How can a small helical protein grip a surface that mixes exposed hydrophobic side chains, positively charged arginines and open loop backbone? It must cover the greasy parts while finding partners for the polar ones. That is the problem posed by this site on a Streptomyces protein containing a peptidoglycan binding-like domain.

Target: MDPDGAGTLREGAAGPEVTELQQRLLRIPDVYRDGSTSGRYDPTLTAAVARFQLWYGIRGDETGVYGNDTRAALESRTPAGAG

Starting binder: SMEELREALRELKRIFEEGLRELEEGEEDFSEGRELLYEIAPFVRRFRRVREATVEVLLGEAAGDNERLLEAYEEAIDIVEEALEELEREERRQ

This is the structural model for those sequences.
Amino acid sequence: MDPDGAGTLREGAAGPEVTELQQRLLRIPDVYRDGSTSGRYDPTLTAAVARFQLWYGIRGDETGVYGNDTRAALESRTPAGAG
Amino acid sequence: SMEELREALRELKRIFEEGLRELEEGEEDFSEGRELLYEIAPFVRRFRRVREATVEVLLGEAAGDNERLLEAYEEAIDIVEEALEELEREERRQ
Repeated sequence: MDPDGAGTLREGAAGPEVTELQQRLLRIPDVYRDGSTSGRYDPTLTAAVARFQLWYGIRGDETGVYGNDTRAALESRTPAGAG
Repeated sequence: SMEELREALRELKRIFEEGLRELEEGEEDFSEGRELLYEIAPFVRRFRRVREATVEVLLGEAAGDNERLLEAYEEAIDIVEEALEELEREERRQ
């Protein structure tokens, strides 16, 4: 279960949850250009999240913020072991 | 169709122009324009530069950075105008 609010990531965040976000975004075509798995939510990651949100029509979260709607959409498109 | 694409680009330009005007007048709430941008984005997806300009507008808005947003609107308007000109050239070649 993903705790609401506690799972929201935004610029300035750091840690393994940010690394997981980065790893998932790298699997989405043409979204995370110059991407990394640094574990730091930097401006490049903010732009990548915003790009993902626009291209996939995710309106429920603030632009560039990895909230519940964005997480659900990204996880559904990057399942573990599913092709 | 070319007509739908041209209409979408013209509408997008109007959205950016209205946003720029509102910013210059001291508006702080761009949520209506944001919703319109999400509605129009699929129709102009083929224009990579237009999509990137739209993202930059959205980021400037989200950051609350008026100088960044101003520059983003101005650039986005220029990019949409370029896309309209390219579309017009494509029509003449047909």

Nothing here is measured in a laboratory: all structures and binding effects are computational predictions. Each step mutates the baseline, the best design so far, and is compared with it.

## Step 1: position 59

Binder L59, in helix 3, rests on target A47 and A50. Is L to R at position 59 predicted to make the binder stickier? No, far less sticky. No reliable pose emerges, probably because these alanines offer a charged group no partner.

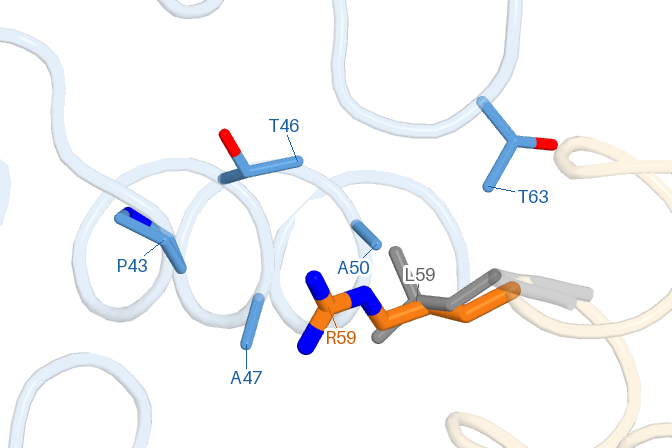
L59R near target A47, A50 and T63, with the old side chain gray, the new one orange and target residues blue. Dashes in these pictures mark polar contacts in a single prediction; the text goes by what most predictions agree on, which may be fewer bonds.

## Step 2: positions 34, 52 and 55

Binder R34 hydrogen-bonds to target T63 and the D61 backbone, E52 pairs with target R33 and R51, and V55 touches target R51 and L54. What happens to predicted binding with R to D at position 34, E to Q at 52 and V to S at 55? It drops sharply, leaving no dependable pose. The mutations cannot be blamed individually.

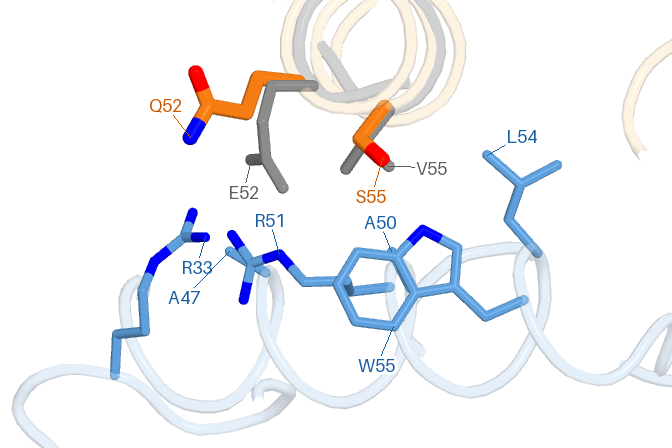
V55S and E52Q, overlaid on the baseline pose, near target R33, R51 and L54.

## Step 3: positions 38 and 58

Binder Y38, in helix 2, lies across target Q53, L54, G57 and R59, while L58 meets target L54. Which way does modelled binding move with Y to T at position 38 and L to F at 58? Steeply downward, and placement becomes uncertain. Threonine may be too short, phenylalanine too bulky, or both.

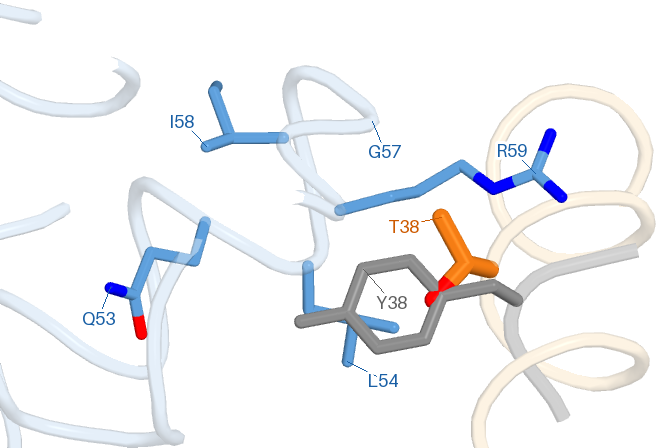
Y38T near target Q53, L54, G57 and R59.

## Step 4: position 38

Does Y to W at position 38 alone, over that same patch, sacrifice predicted strength? Yes, heavily. Tryptophan touches the same residues, but binder R34 loses its bond to the target D61 backbone and A62 leaves target T63. The larger rigid ring may nudge the binder aside.

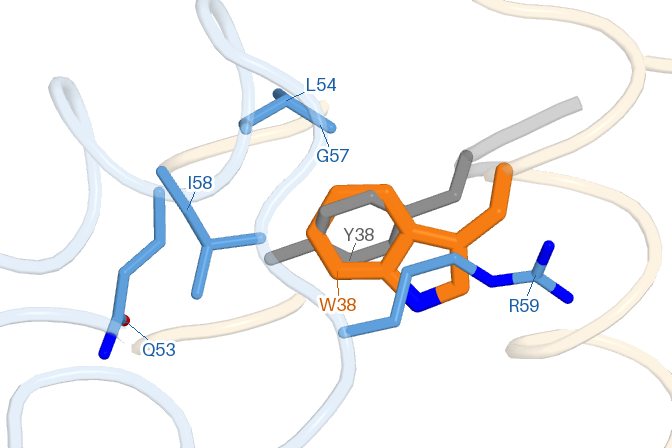
Y38W near target Q53, L54, G57 and R59.

## Step 5: position 52

Binder E52 forms salt bridges with target R33 and R51. Should we expect E to L at position 52 to make the binder stickier? No, much less sticky, with no convincing pose. Leucine presumably leaves those arginines without their counter-charge.

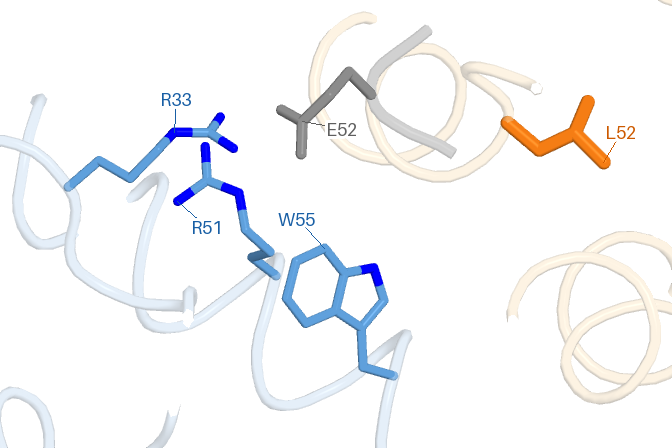
E52L, overlaid on the baseline pose, near target R33 and R51.

## Step 6: position 66

Binder N66, in helix 4, has no lasting target contact. What happens to predicted binding with N to A at position 66? It goes up, and this variant becomes the baseline. Alanine makes no lasting contact either, so any benefit is probably indirect, perhaps a steadier helix.

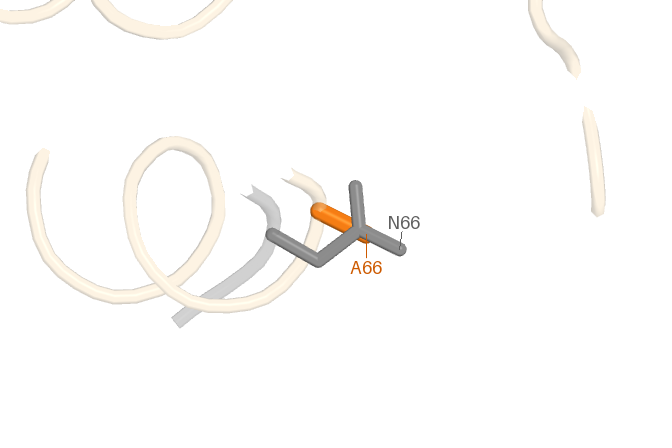
N66A, with no target residue close enough to draw.

## Step 7: positions 52 and 58

Binder E52 now pairs with target R51, and L58 touches target L54. Which way does computed binding move with E to M at position 52 and L to F at 58? Far downward, without a trustworthy pose. Losing the acid could suffice, as step 5 suggests, so phenylalanine's share is unknown.

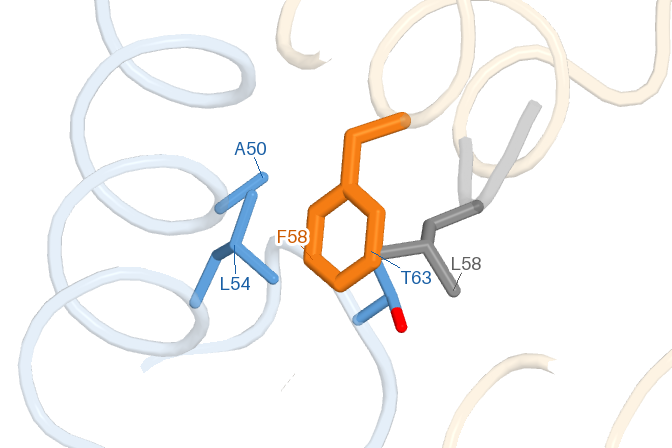
L58F near target A50, L54 and T63.

## Step 8: positions 48 and 52

Binder R48 lies against the likewise positive target R33, while E52 pairs with target R51. Do R to N at position 48 and E to D at 52 sacrifice predicted strength? No, strength improves, and both mutations join the baseline. N48 grazes target D30, D52 bridges target R33 and R51, and binder V55 reaches target A50. Less repulsion and better charge pairing may both contribute.

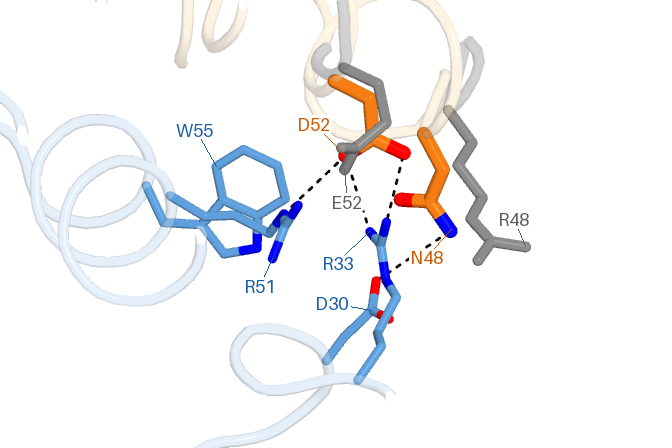
R48N and E52D near target D30, R33 and R51.

## Step 9: position 58

Binder L58 sits on target L54. Is L to R at position 58 predicted to make the binder stickier? No, far less sticky. Arginine only brushes target T63, and binder V55 loses target A50 and L54. A charge here seems to unsettle the neighbouring hydrophobic packing.

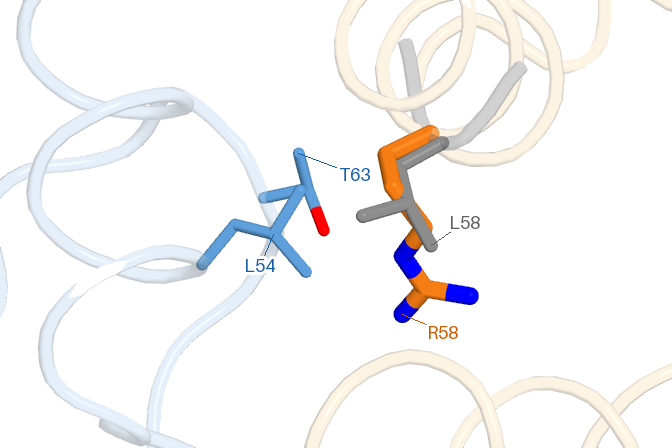
L58R near target L54 and T63.

## Step 10: position 34

Binder R34, in helix 2, hydrogen-bonds to the backbone of target R59 and D61. What happens to modelled binding with R to A at position 34? It goes down. Alanine makes no stable contact, and binder E35 and Y38 lose their polar links to the same loop, suggesting that arginine helps hold this region together.

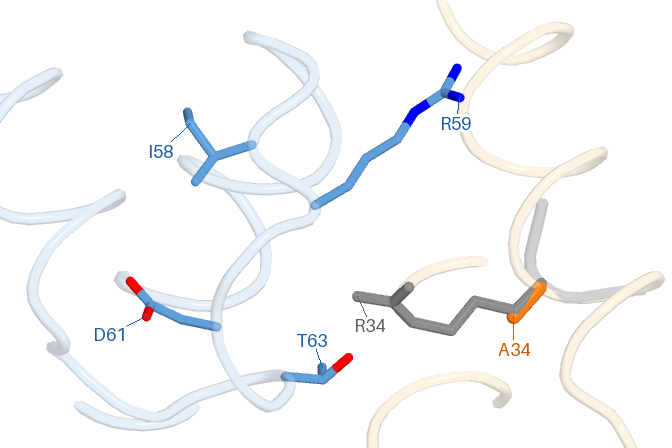
R34A near target R59, D61 and T63.

## Step 11: positions 35 and 59

Binder E35 pairs with target R59, while binder L59 covers target A47, A50 and T63. Which way does predicted binding move with E to Q at position 35 and L to E at 59? Sharply downward, with no clear pose. A charge against the alanines is a plausible cause, though this pair cannot isolate it.

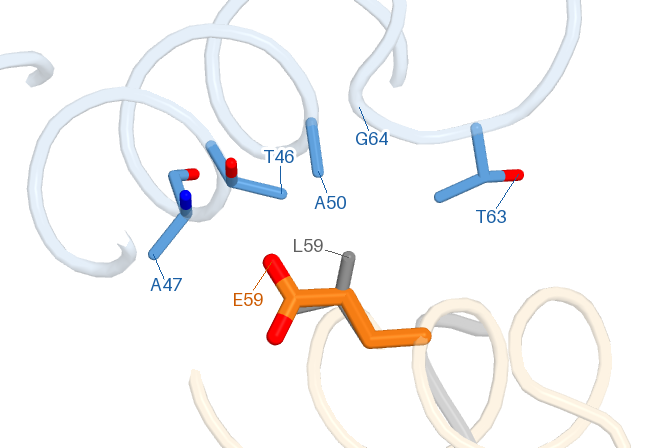
L59E, overlaid on the baseline pose, near target A47, A50 and T63.

## Step 12: position 38

Binder Y38 contacts target Q53, L54 and G57 through R59, and hydrogen-bonds to the I58 backbone. Does Y to R at position 38 sacrifice predicted strength? No, strength is roughly preserved, and the baseline stays. R38 bonds to target T63 and takes over the R59 and D61 backbone bonds from binder R34. These polar contacts may offset the lost ring packing.

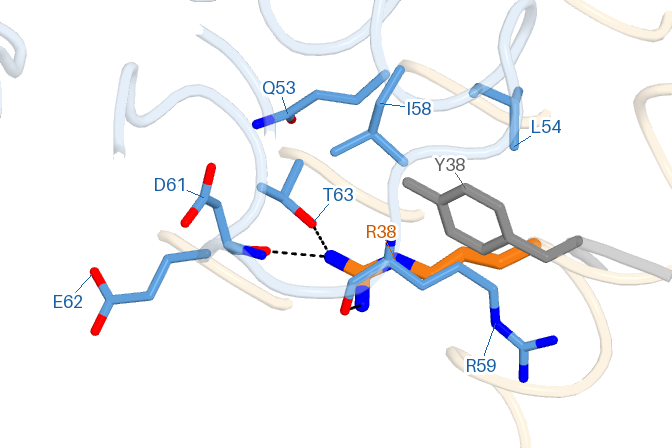
Y38R near target R59, D61 and T63.

## Step 13: position 59

Binder L59 nestles against target A47, A50 and T63. Should we expect L to F at position 59 to make the binder stickier? No, much less sticky. Phenylalanine also reaches target T46, but binder R34 and Y38 lose their bonds to the target backbone. Shape apparently matters here as well as hydrophobicity.

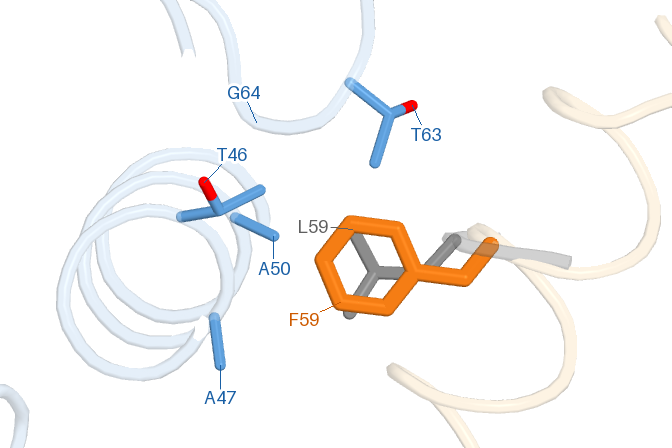
L59F near target T46, A47, A50 and T63.

## Step 14: position 55

Binder V55 fits against target A50, R51 and L54. What happens to computed binding with V to I at position 55? It falls steeply. Isoleucine keeps target R51 and L54 but loses A50, and bonds to the target I58 and D61 backbone disappear. There may be no room for an extra carbon.

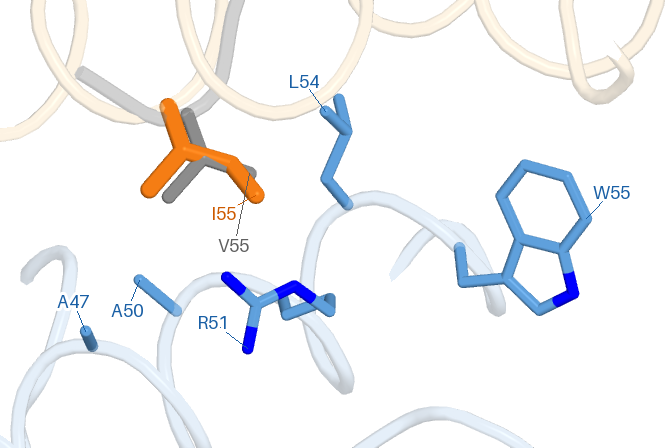
V55I near target A50, R51 and L54.

## Step 15: positions 35 and 51

Binder E35 pairs with target R59, and binder R51 leans on target W55. Which way does predicted binding move with E to Q at position 35 and R to M at 51? Nowhere much, so the baseline stays. Q35 skims target R59, while M51 covers target L54 and W55, perhaps compensating. Binder R34 and Y38 lose their backbone bonds here too, so that loss alone cannot explain earlier declines.

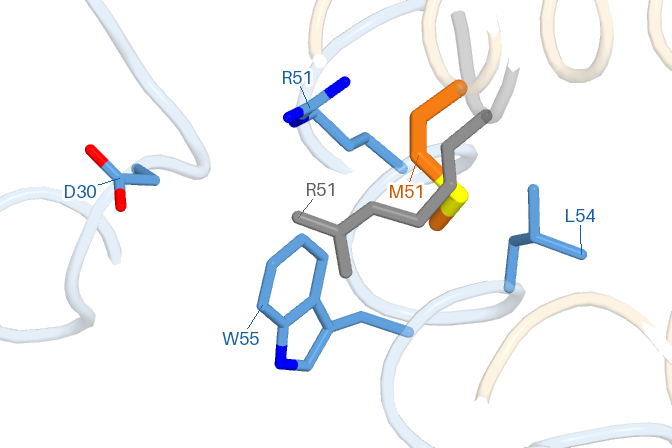
R51M near target L54 and W55.

## Step 16: positions 33, 39 and 54

Binder G33 has no persistent target contact, E39 grazes target R59, and T54 touches target L54. Do G to A at position 33, E to D at 39 and T to I at 54 sacrifice predicted strength? No, strength improves, and all three enter the baseline. D39 forms a salt bridge with target R59, I54 offers target L54 a greasier partner, and A33, still without steady contact, may stiffen helix 2. The credit cannot be divided.

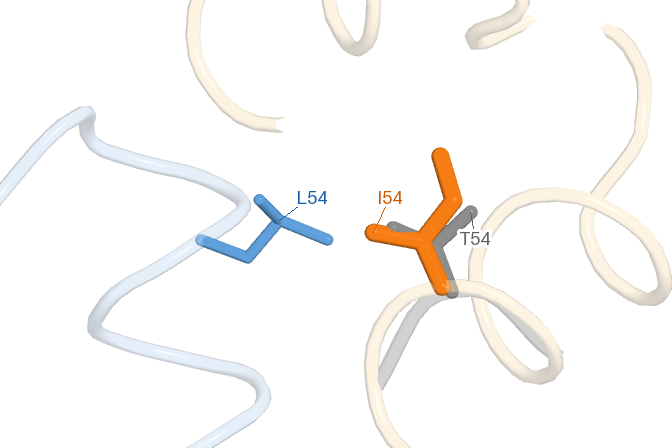
T54I beside target L54.

## Step 17: position 58

Binder L58 now only brushes target L54 and T63. Is L to K at position 58 predicted to make the binder stickier? No, far less sticky. Lysine brushes the same residues, but binder R34 loses its hold on target R59 and D61. Local contacts explain little, though, as with arginine, charge beside target L54 may be unwelcome.

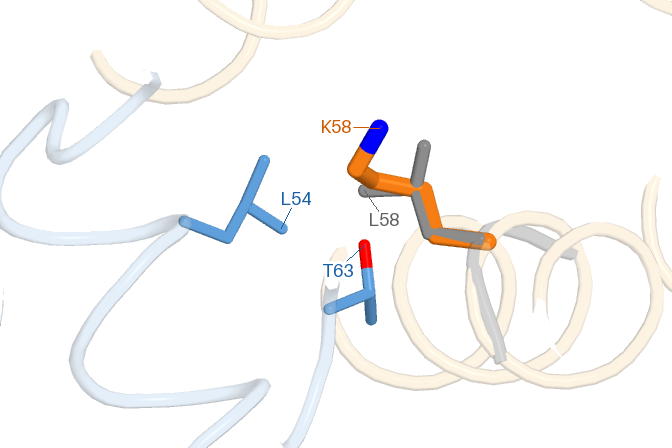
L58K near target L54 and T63.

## What this target wants

The best design carries the mutations from steps 6, 8 and 16. It is predicted to bind far better than the starting binder, with a confidently modelled interface.

Final binder: SMEELREALRELKRIFEEGLRELEEGEEDFSEARELLYDIAPFVRRFNRVRDAIVEVLLGEAAGDAERLLEAYEEAIDIVEEALEELEREERRQ

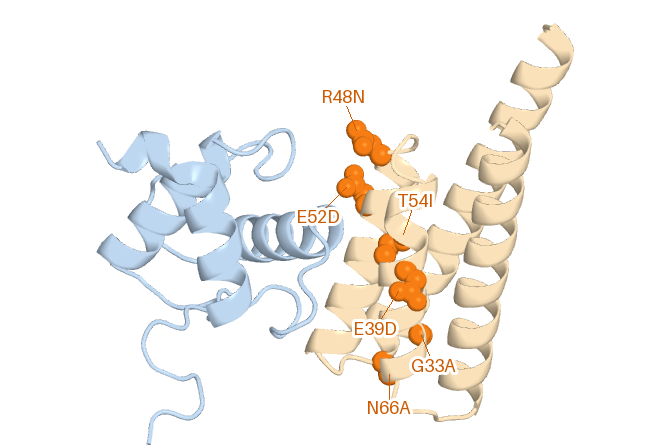
The final complex, target pale blue and binder pale orange, with side chains that differ from the start as orange spheres.

The predictions favor a closely fitted hydrophobic centre. Binder Y38, A41, I54 and V55 surround target L54, and binder L59 covers target A47, A50 and T63. Keep valine at 55 and leucine at 58 and 59. Avoid tryptophan at 38, extra bulk at 55 or 59, and positive charge at 58 or 59.

Around that centre, they favor polar partners: an acid at binder 52 for target R33 and R51, and arginine at 34 for the backbone of target R59 and D61. Neutral N48 near target R33, D39 facing target R59, I54 and A33 also appear in the best design, though each is tested only alongside other mutations. Alanine at 66 helps on its own, away from the interface. There is some latitude, since arginine at 38, or Q35 together with M51, leaves predicted binding about level.